The target was a DUF4440 domain-containing protein from Mesorhizobium.

Target sequence: MSVTNGKPEHVAAAFANAWNRHDMDEFASLFASDANFVNVVGVWWKNRSEIEAAHRATHDTMFRDSRLEGDVSSVVELAQGLASIHYSWTLTGASAPDGTPVGIRKGILLLIVQEGRSGWRIKVAQNTDIVPAIIAPAA

Starting nanobody, numbered sequentially: EVQLVESGGGLVQAGGSLRLFCAASGFTVSDYDMAWLRQAPGKRREWVALISDDGSTHYADSVKDRFTISRDNAKNTVSLQMNSLKPEDTAIYFCARYIRRLLSLWGQGTQVTVSS

This is the structural model for those sequences.
């Protein structure tokens, strides 16, 4: 049975489930081999192997005890077998670089998913932190 | 191309000292929080020491007073001086860069082995 269960929006749930199991083999399997992922600070991973290595490193450290929850806020069919998903997420349990706990983070994850023989796979991902309002400079 | 390359690892007897080096290319180390992480056999990676962009330093309790992190802005390097080494310090040591508190880059690591 495909982890995507035949609908493109189920990829977001699969993403969260793999994240919460901290199973980076399962997590990486959601991506196409040539997938691209840009994270919240602009680090750009250009294939599945880079995406996997980055998440192993973060799930060993800053995300080890983290939990990701959220809702699909938009699904748009772009073409037959191609869809965009916006997933509004909340992340708890992450730690700062010095190992101390951080507060709750919220953001929006864009997934472009493509249907293949084995179900839907992530082809492009872009993640955006929701940053609290920033007061403009005094000029 | 941004890159971190660690060096200076090796075999050392307990009680000894070792200095690790991290060379950065493609970015300026003083613009970021930089850290040393380590991974012992069979264990998850853990942080060891941090030097913030403002120069302040922080250490895990297990290495406090024995390890010193520093940077050389002219050479664009970060170093870890390790004194009074113990067998439990045996690990692969990774230099790491953070962007806005997110781990963004690390090197291939350098092996430190402390014999009893």
């Amino acid at each position: 049975m495909s982890v995507t269960n035949g609908k493109p929006e189920h990829v977001a749930a699969a993403f969260a489930n793999a994240w919460n199991r901290h199973d980076m083999d399962e997590f990486a399997s959601l991506f196409a081999s040539d997938a691209n992922f840009v994270n919240v600070v602009g680090v750009w991973w250009k294939n599945r192997s880079e995406i996997e290595a980055a998440h192993r490193a973060t799930h060993d450290t800053m995300f080890r005890d983290s939990r990701l929850e959220g809702d699909v806020s938009s699904v748009v069919e772009l073409a037959q077998g191609l869809a965009s998903i916006h997933y509004s997420w909340t992340l708890t349990g992450a730690s700062a670089p010095d190992g101390t706990p951080v507060g709750i983070r919220k953001g929006i994850l864009l997934l472009i998913v493509q249907e293949g023989r084995s179900g839907w796979r992530i082809k492009v991902a872009q993640n955006t932190d929701i940053v609290p309002a920033i007061i403009a400079p005094a000029a | 191309e941004v890159q971190l390359v660690e060096s200076g690892g090796g075999l050392v007897q307990a009680g000894g000292s070792l200095r690790l080096f991290c060379a950065a290319s493609g970015f300026t180390v003083s613009d970021y929080d930089m850290a040393w992480l380590r991974q012992a056999p069979g264990k998850r990676r853990e942080w060891v020491a941090l030097i913030s962009d403002d120069g302040s330093t922080h250490y895990a309790d297990s290495v406090k007073d024995r390890f010193t992190i520093s940077r050389d802005n002219a050479k664009n390097t970060v170093s870890l001086q390790m004194n009074s080494l113990k067998p439990e310090d045996t690990a692969i040591y990774f230099c790491a860069r953070y962007i806005r508190r997110l781990l963004s880059l690390w090197g291939q690591g350098t092996q430190v082995t402390v014999s009893s």

All structures and binding effects described here were computed and would need experimental confirmation.

The first round introduced Arg101Tyr into the binder's CDR3 loop, where the arginine lay against target Pro97. With this mutation, the binder was predicted to bind less avidly, and the starting design was kept. No reliable pose emerged, although a rigid ring may have fitted poorly beside the proline.

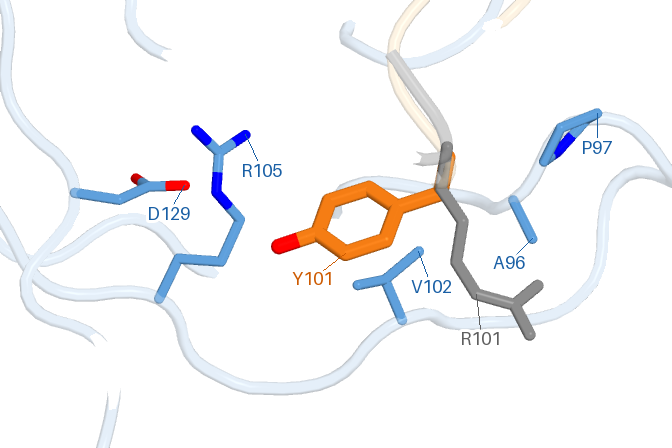
Arg101Tyr near target Ala96, Pro97 and Val102, with the old side chain gray, the new one orange and target residues blue. Dashes in these pictures mark polar contacts in a single prediction; the text follows the consensus of the predictions, so the two can differ.

Round two combined Leu50Val in CDR2 with Tyr98Met and Leu102Arg in CDR3. Binder Leu50 had touched target Pro97 and Asp98, Tyr98 had met the same proline, and Leu102 had rested on target Val40, Val41 and Met62. Once these were introduced, the modelled interaction weakened greatly, and they were discarded. The variant could not be placed with confidence. A charge among nonpolar residues was one plausible cause, but was not tested alone.

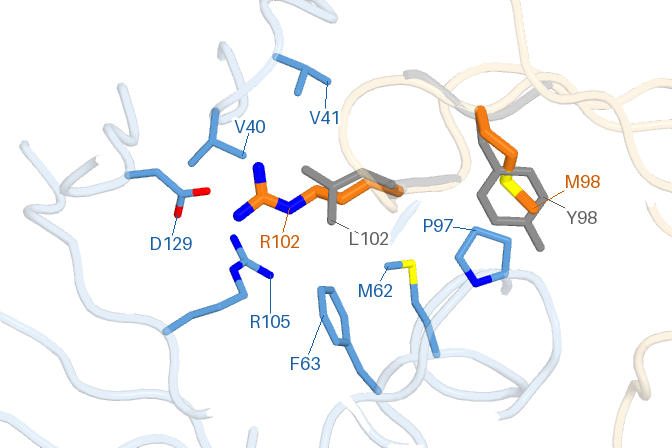
Leu102Arg and Tyr98Met, overlaid on the earlier pose, near target Val40, Val41, Met62 and Pro97.

Round three changed only the leucine on that valine and methionine patch, through Leu102Phe. In this variant, predicted recognition of the target was better, and it became the running best. The phenylalanine kept the leucine's partners and reached target Phe63 and Arg105, probably covering more nonpolar surface. Binder Trp47 also gained a hydrogen bond to the backbone of target Pro97 while leaving Gly99.

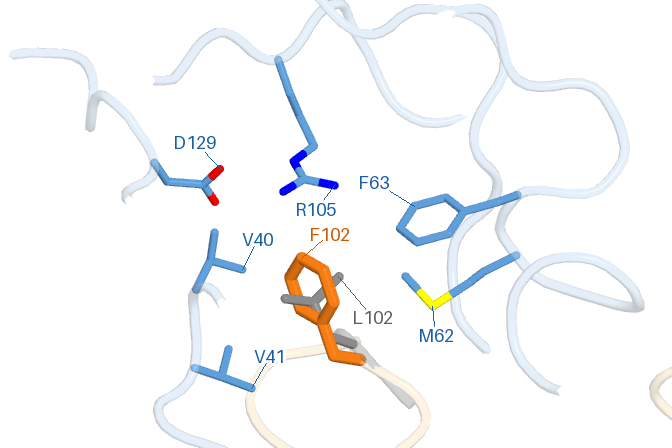
Leu102Phe among target Val40, Val41, Met62, Phe63 and Arg105.

Round four paired Leu103Tyr with Ser104Thr in CDR3, where the leucine contacted Ala57 on a target helix and the serine grazed target Val43. With both, the binder was expected to bind far less avidly, and neither was retained. No dependable pose was found, though tyrosine may have crowded the helix.

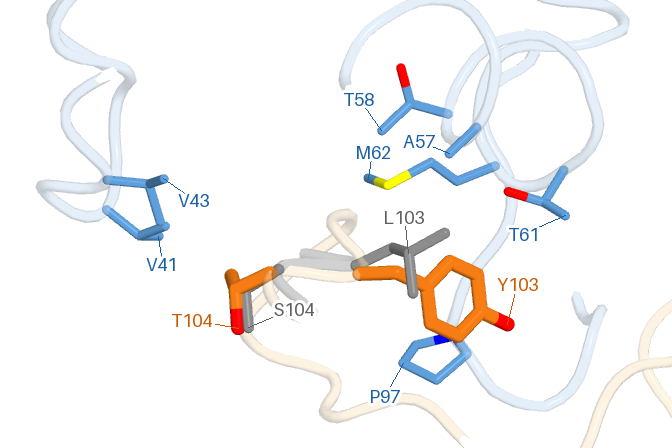
Leu103Tyr and Ser104Thr, overlaid on the earlier pose, near target Val43, Ala57 and Thr58.

In round five, Tyr98Val replaced the ring on target Pro97, and Phe102Ile the ring on the patch around target Val41 and Met62. Once the pair was introduced, the computed interaction weakened sharply, so the running best stood. Without a trustworthy structure, the loss could not be assigned to either mutation.

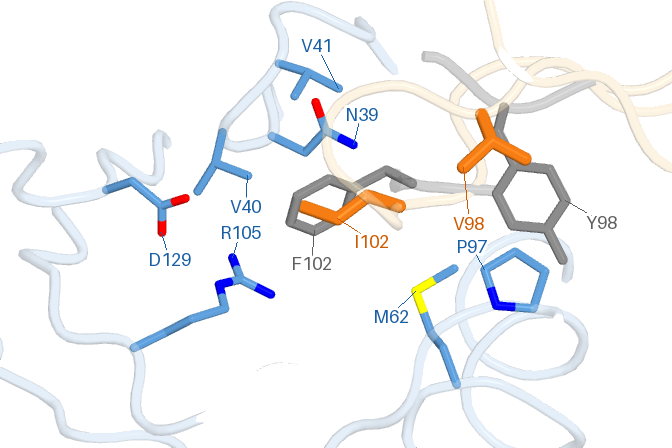
Phe102Ile and Tyr98Val near target Val40, Val41, Met62 and Pro97.

Round six brought His58Lys in CDR2 and Arg101Asn in CDR3, at residues touching target Asp98 and Pro97, respectively. In this variant, modelled recognition improved, and both mutations were carried forward. Lys58 formed a salt bridge with target Asp98, from which binder Leu50 withdrew, while Asn101 stayed against the proline. Lysine is more consistently charged than histidine, so the ion pair was a likely contributor, although the asparagine may also have helped.

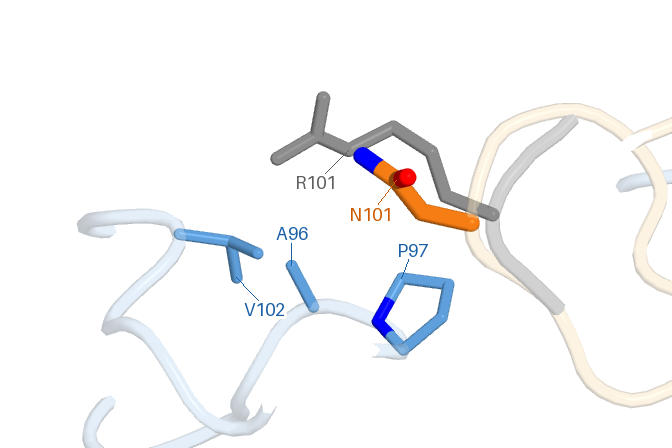
Arg101Asn beside target Ala96, Pro97 and Val102.

Round seven tested Leu103Gln, at the binder's contact with target Ala57. With glutamine there, binding was predicted to be much weaker, and leucine was kept. The new side chain only brushed target Ala57, Thr58, Thr61 and Met62. The binder's framework residues Arg44 and Arg45 also shifted off target Asp60, the former making a salt bridge with Asp65. A polar amide apparently could not replace leucine's hydrophobic packing on the helix.

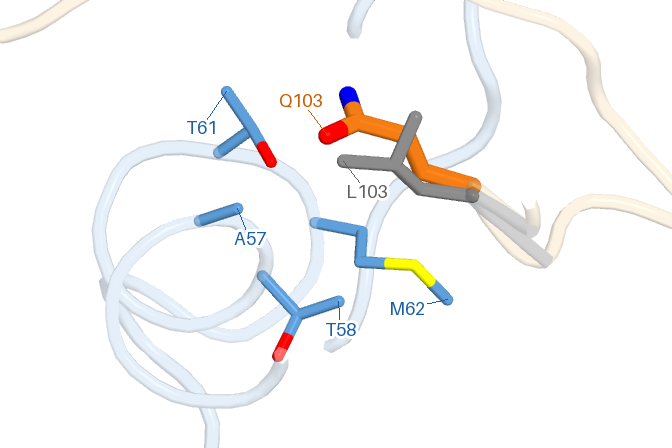
Leu103Gln near target Ala57, Thr58, Thr61 and Met62.

Round eight combined Ser52Lys and Asp54Gly, at CDR2 positions without stable target contacts, with Phe102Ile. The phenylalanine by then touched target Asn39, Val40, Val41, Trp45, Thr58, Met62 and Phe63. Once these were introduced, the predicted interaction strengthened, and all three entered the running best. Ile102 touched only the valines, and neither CDR2 residue engaged the target, so the contacts did not explain the gain. Isoleucine's acceptance here did suggest that Tyr98Val had been the liability in round five.

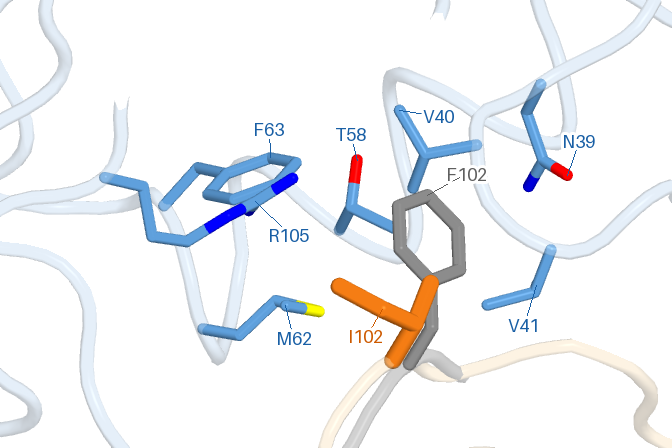
Phe102Ile among target Asn39, Val40, Val41, Met62 and Phe63.

In round nine, Lys58Gln altered the salt-bridge partner of target Asp98, and Arg100Ser a CDR3 residue that skimmed target Val131. In this variant, computed recognition was poorer, and the running best was unchanged. Gln58 hydrogen-bonded to the aspartate, and Ser100 lightly touched target Val41. A neutral hydrogen bond may have been worth less than the ion pair, though losing the arginine could also have mattered.

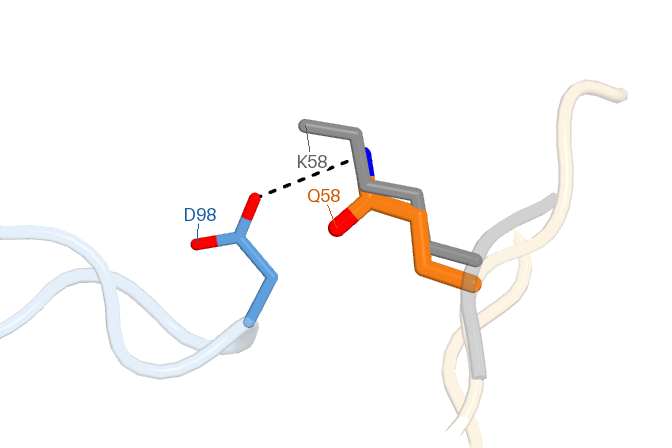
Lys58Gln beside target Asp98.

Round ten introduced Tyr98Asn, Leu103His and Ser104Arg. On the target, the tyrosine had met Pro97, the leucine Ala57 and Thr58, and the serine, marginally, Val43. With these mutations, the binder was expected to hold the target far less tightly, and they were dropped. No convincing arrangement emerged, perhaps because two packing residues had become more polar at once.

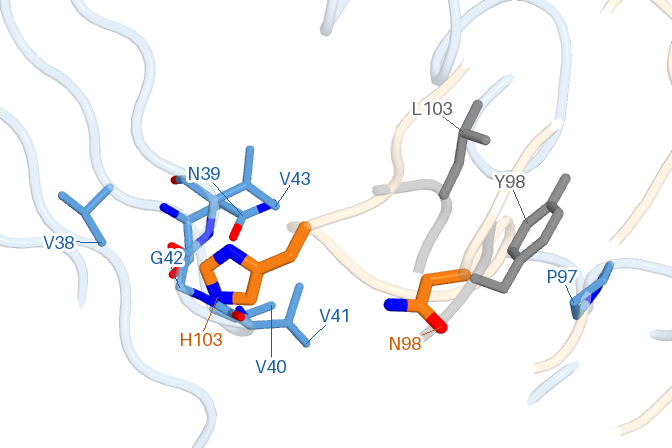
Leu103His and Tyr98Asn, overlaid on the earlier pose, near target Val40, Val41, Val43 and Pro97.

Round eleven applied Leu50Tyr, Tyr98Leu and Asn101Ser to residues surrounding target Pro97; the leucine also reached target Asp98, and the asparagine Ala96. Once they were in place, the modelled interaction weakened markedly, and none was kept. Tyr50 and Leu98 still met the proline, but the contact of position 50 with the aspartate was gone and Ser101 scarcely reached the target. Binder Ile102 also moved from target Val40 to Met62. Together, the mutations probably loosened the fit around the proline's loop.

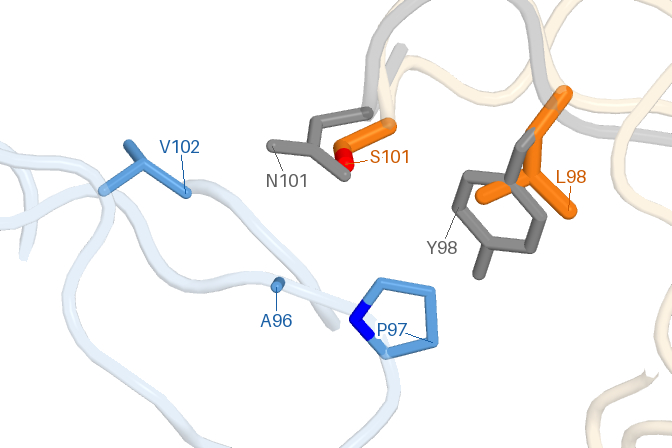
Asn101Ser and Tyr98Leu near target Ala96, Pro97 and Val102.

Round twelve comprised Tyr98His, Ile99His and Leu103Thr, at the CDR3 contacts with target Pro97, Val41 and the helical pair Ala57 and Thr58, respectively. In this variant, predicted recognition was far poorer, and it was set aside. Its pose was uncertain, but reduced hydrophobic surface across these sites was a reasonable explanation.

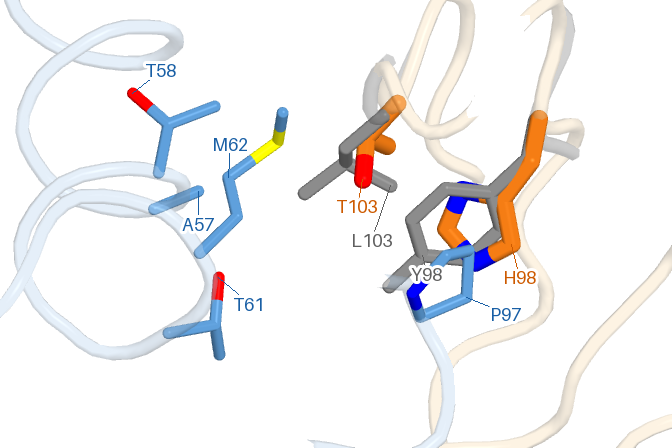
Leu103Thr and Tyr98His near target Ala57, Thr58 and Pro97.

In round thirteen, Ile102Tyr changed the residue on target Val40 and Val41, and Leu103Gly the one on target Ala57 and Thr58. With this pair, computed binding fell steeply, and the running best remained. Tyr102 hydrogen-bonded to target Asn39 and spread over Val41, Trp45, Thr58, Met62 and Phe63. Gly103, however, made little contact, and binder Trp106 lost target Ala53 and Ala54. The ring's broader reach seemingly could not offset a loosened hold on the helix.

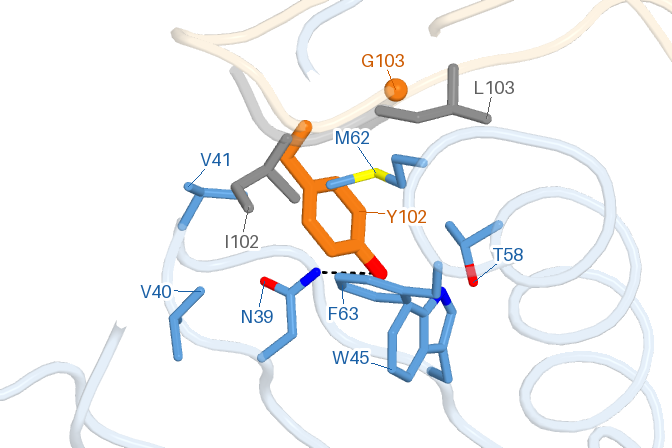
Ile102Tyr and Leu103Gly near target Asn39, Val41, Trp45, Thr58 and Met62.

Round fourteen applied Ile99Phe and Ile102Ser to the isoleucines on target Val41, the second of which also touched Val40. Once both were introduced, the predicted interaction became much weaker, so the isoleucines stayed. Both new residues still met Val41, but Ser102 missed Val40, suggesting that a small polar side chain covered the valines poorly. The phenylalanine's share was unresolved.

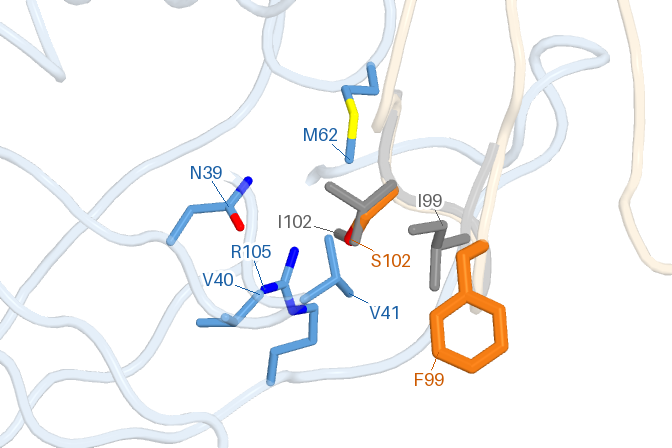
Ile102Ser and Ile99Phe near target Val40, Val41 and Met62.

Round fifteen combined Asn101Ala, Leu103Tyr and Ser104Ala. On the target, the asparagine had contacted Ala96 and Pro97, the leucine Ala57 and Thr58, and the serine just the edge of Val43. In this variant, modelled recognition was far worse, and it was not pursued. No pose could be trusted, but the result echoed round four, which also placed tyrosine at position 103.

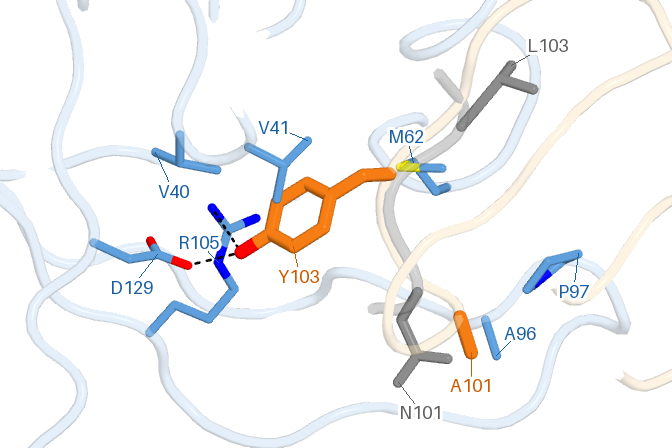
Leu103Tyr and Asn101Ala near target Val41, Met62, Ala96 and Pro97.

Round sixteen joined Gly54Ser, at a position with no persistent contact, to Tyr98Phe, against target Pro97. With these, the binder was predicted to bind less avidly, and both were rejected. Phe98 kept the proline contact, Ser54 stayed unengaged, and binder Ile102 gained target Met62. The contacts thus left open whether the tyrosine's hydroxyl or the glycine's flexibility was missed.

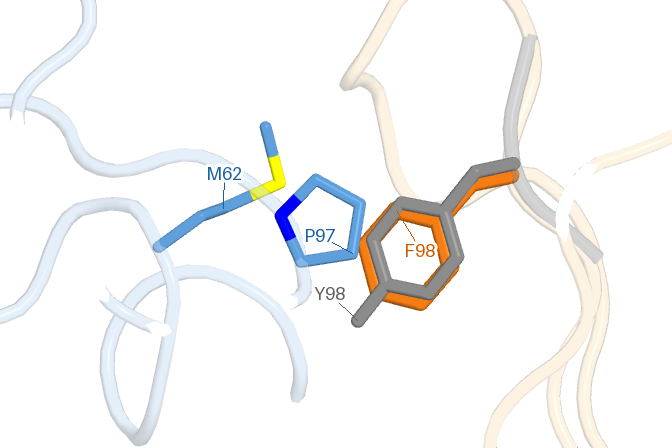
Tyr98Phe near target Met62 and Pro97.

Round seventeen tested Tyr98Leu alone, again at the contact with target Pro97. Once it was introduced, the computed interaction weakened greatly, and tyrosine was retained. Leu98 still touched the proline, but binder Leu50 no longer did, and Ile102 lost target Val40, although Leu103 gained target Met62. The tyrosine therefore seemed to support the packing of other binder residues as well as its own.

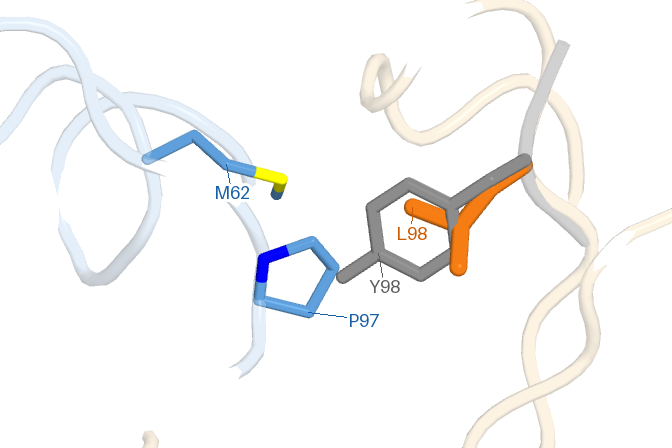
Tyr98Leu near target Met62 and Pro97.

The best design overall was that of round eight, carrying Ser52Lys, Asp54Gly, His58Lys, Arg101Asn and Leu102Ile relative to the start. It was predicted to bind far better than the starting nanobody, with moderate confidence in the modelled interface.

Final sequence: EVQLVESGGGLVQAGGSLRLFCAASGFTVSDYDMAWLRQAPGKRREWVALIKDGGSTKYADSVKDRFTISRDNAKNTVSLQMNSLKPEDTAIYFCARYIRNILSLWGQGTQVTVSS

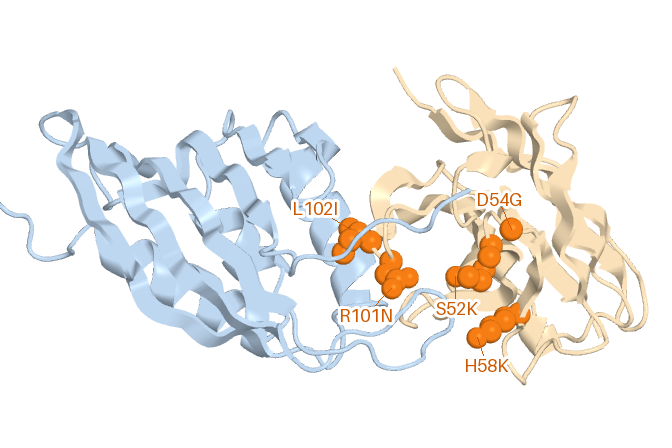
The whole final complex, with the target pale blue, the binder pale orange and side chains differing from the start as orange spheres.

The predictions favored a binder that held three parts of the target. At the loop bearing target Pro97 and Asp98, they preferred binder Tyr98 against the proline, accompanied by Leu50 and Asn101, and a positive Lys58 facing the aspartate. On target Val40 and Val41, they preferred hydrophobic side chains, namely Ile99 and either isoleucine or phenylalanine at binder position 102. On the helix, they favored binder Leu103 against target Ala57 and Thr58, flanked by the framework's Arg44, Arg45 and Trp106, which were never varied.

The clearest mutations to avoid, each tested alone, were Leu103Gln, Tyr98Leu and, less severely, Arg101Tyr. Every variant that replaced binder Tyr98 or Leu103 fared worse in the predictions, as did combinations placing arginine or serine at position 102. Broader contact at one position did not by itself mean better predicted binding, and the favored designs kept all three sites engaged together.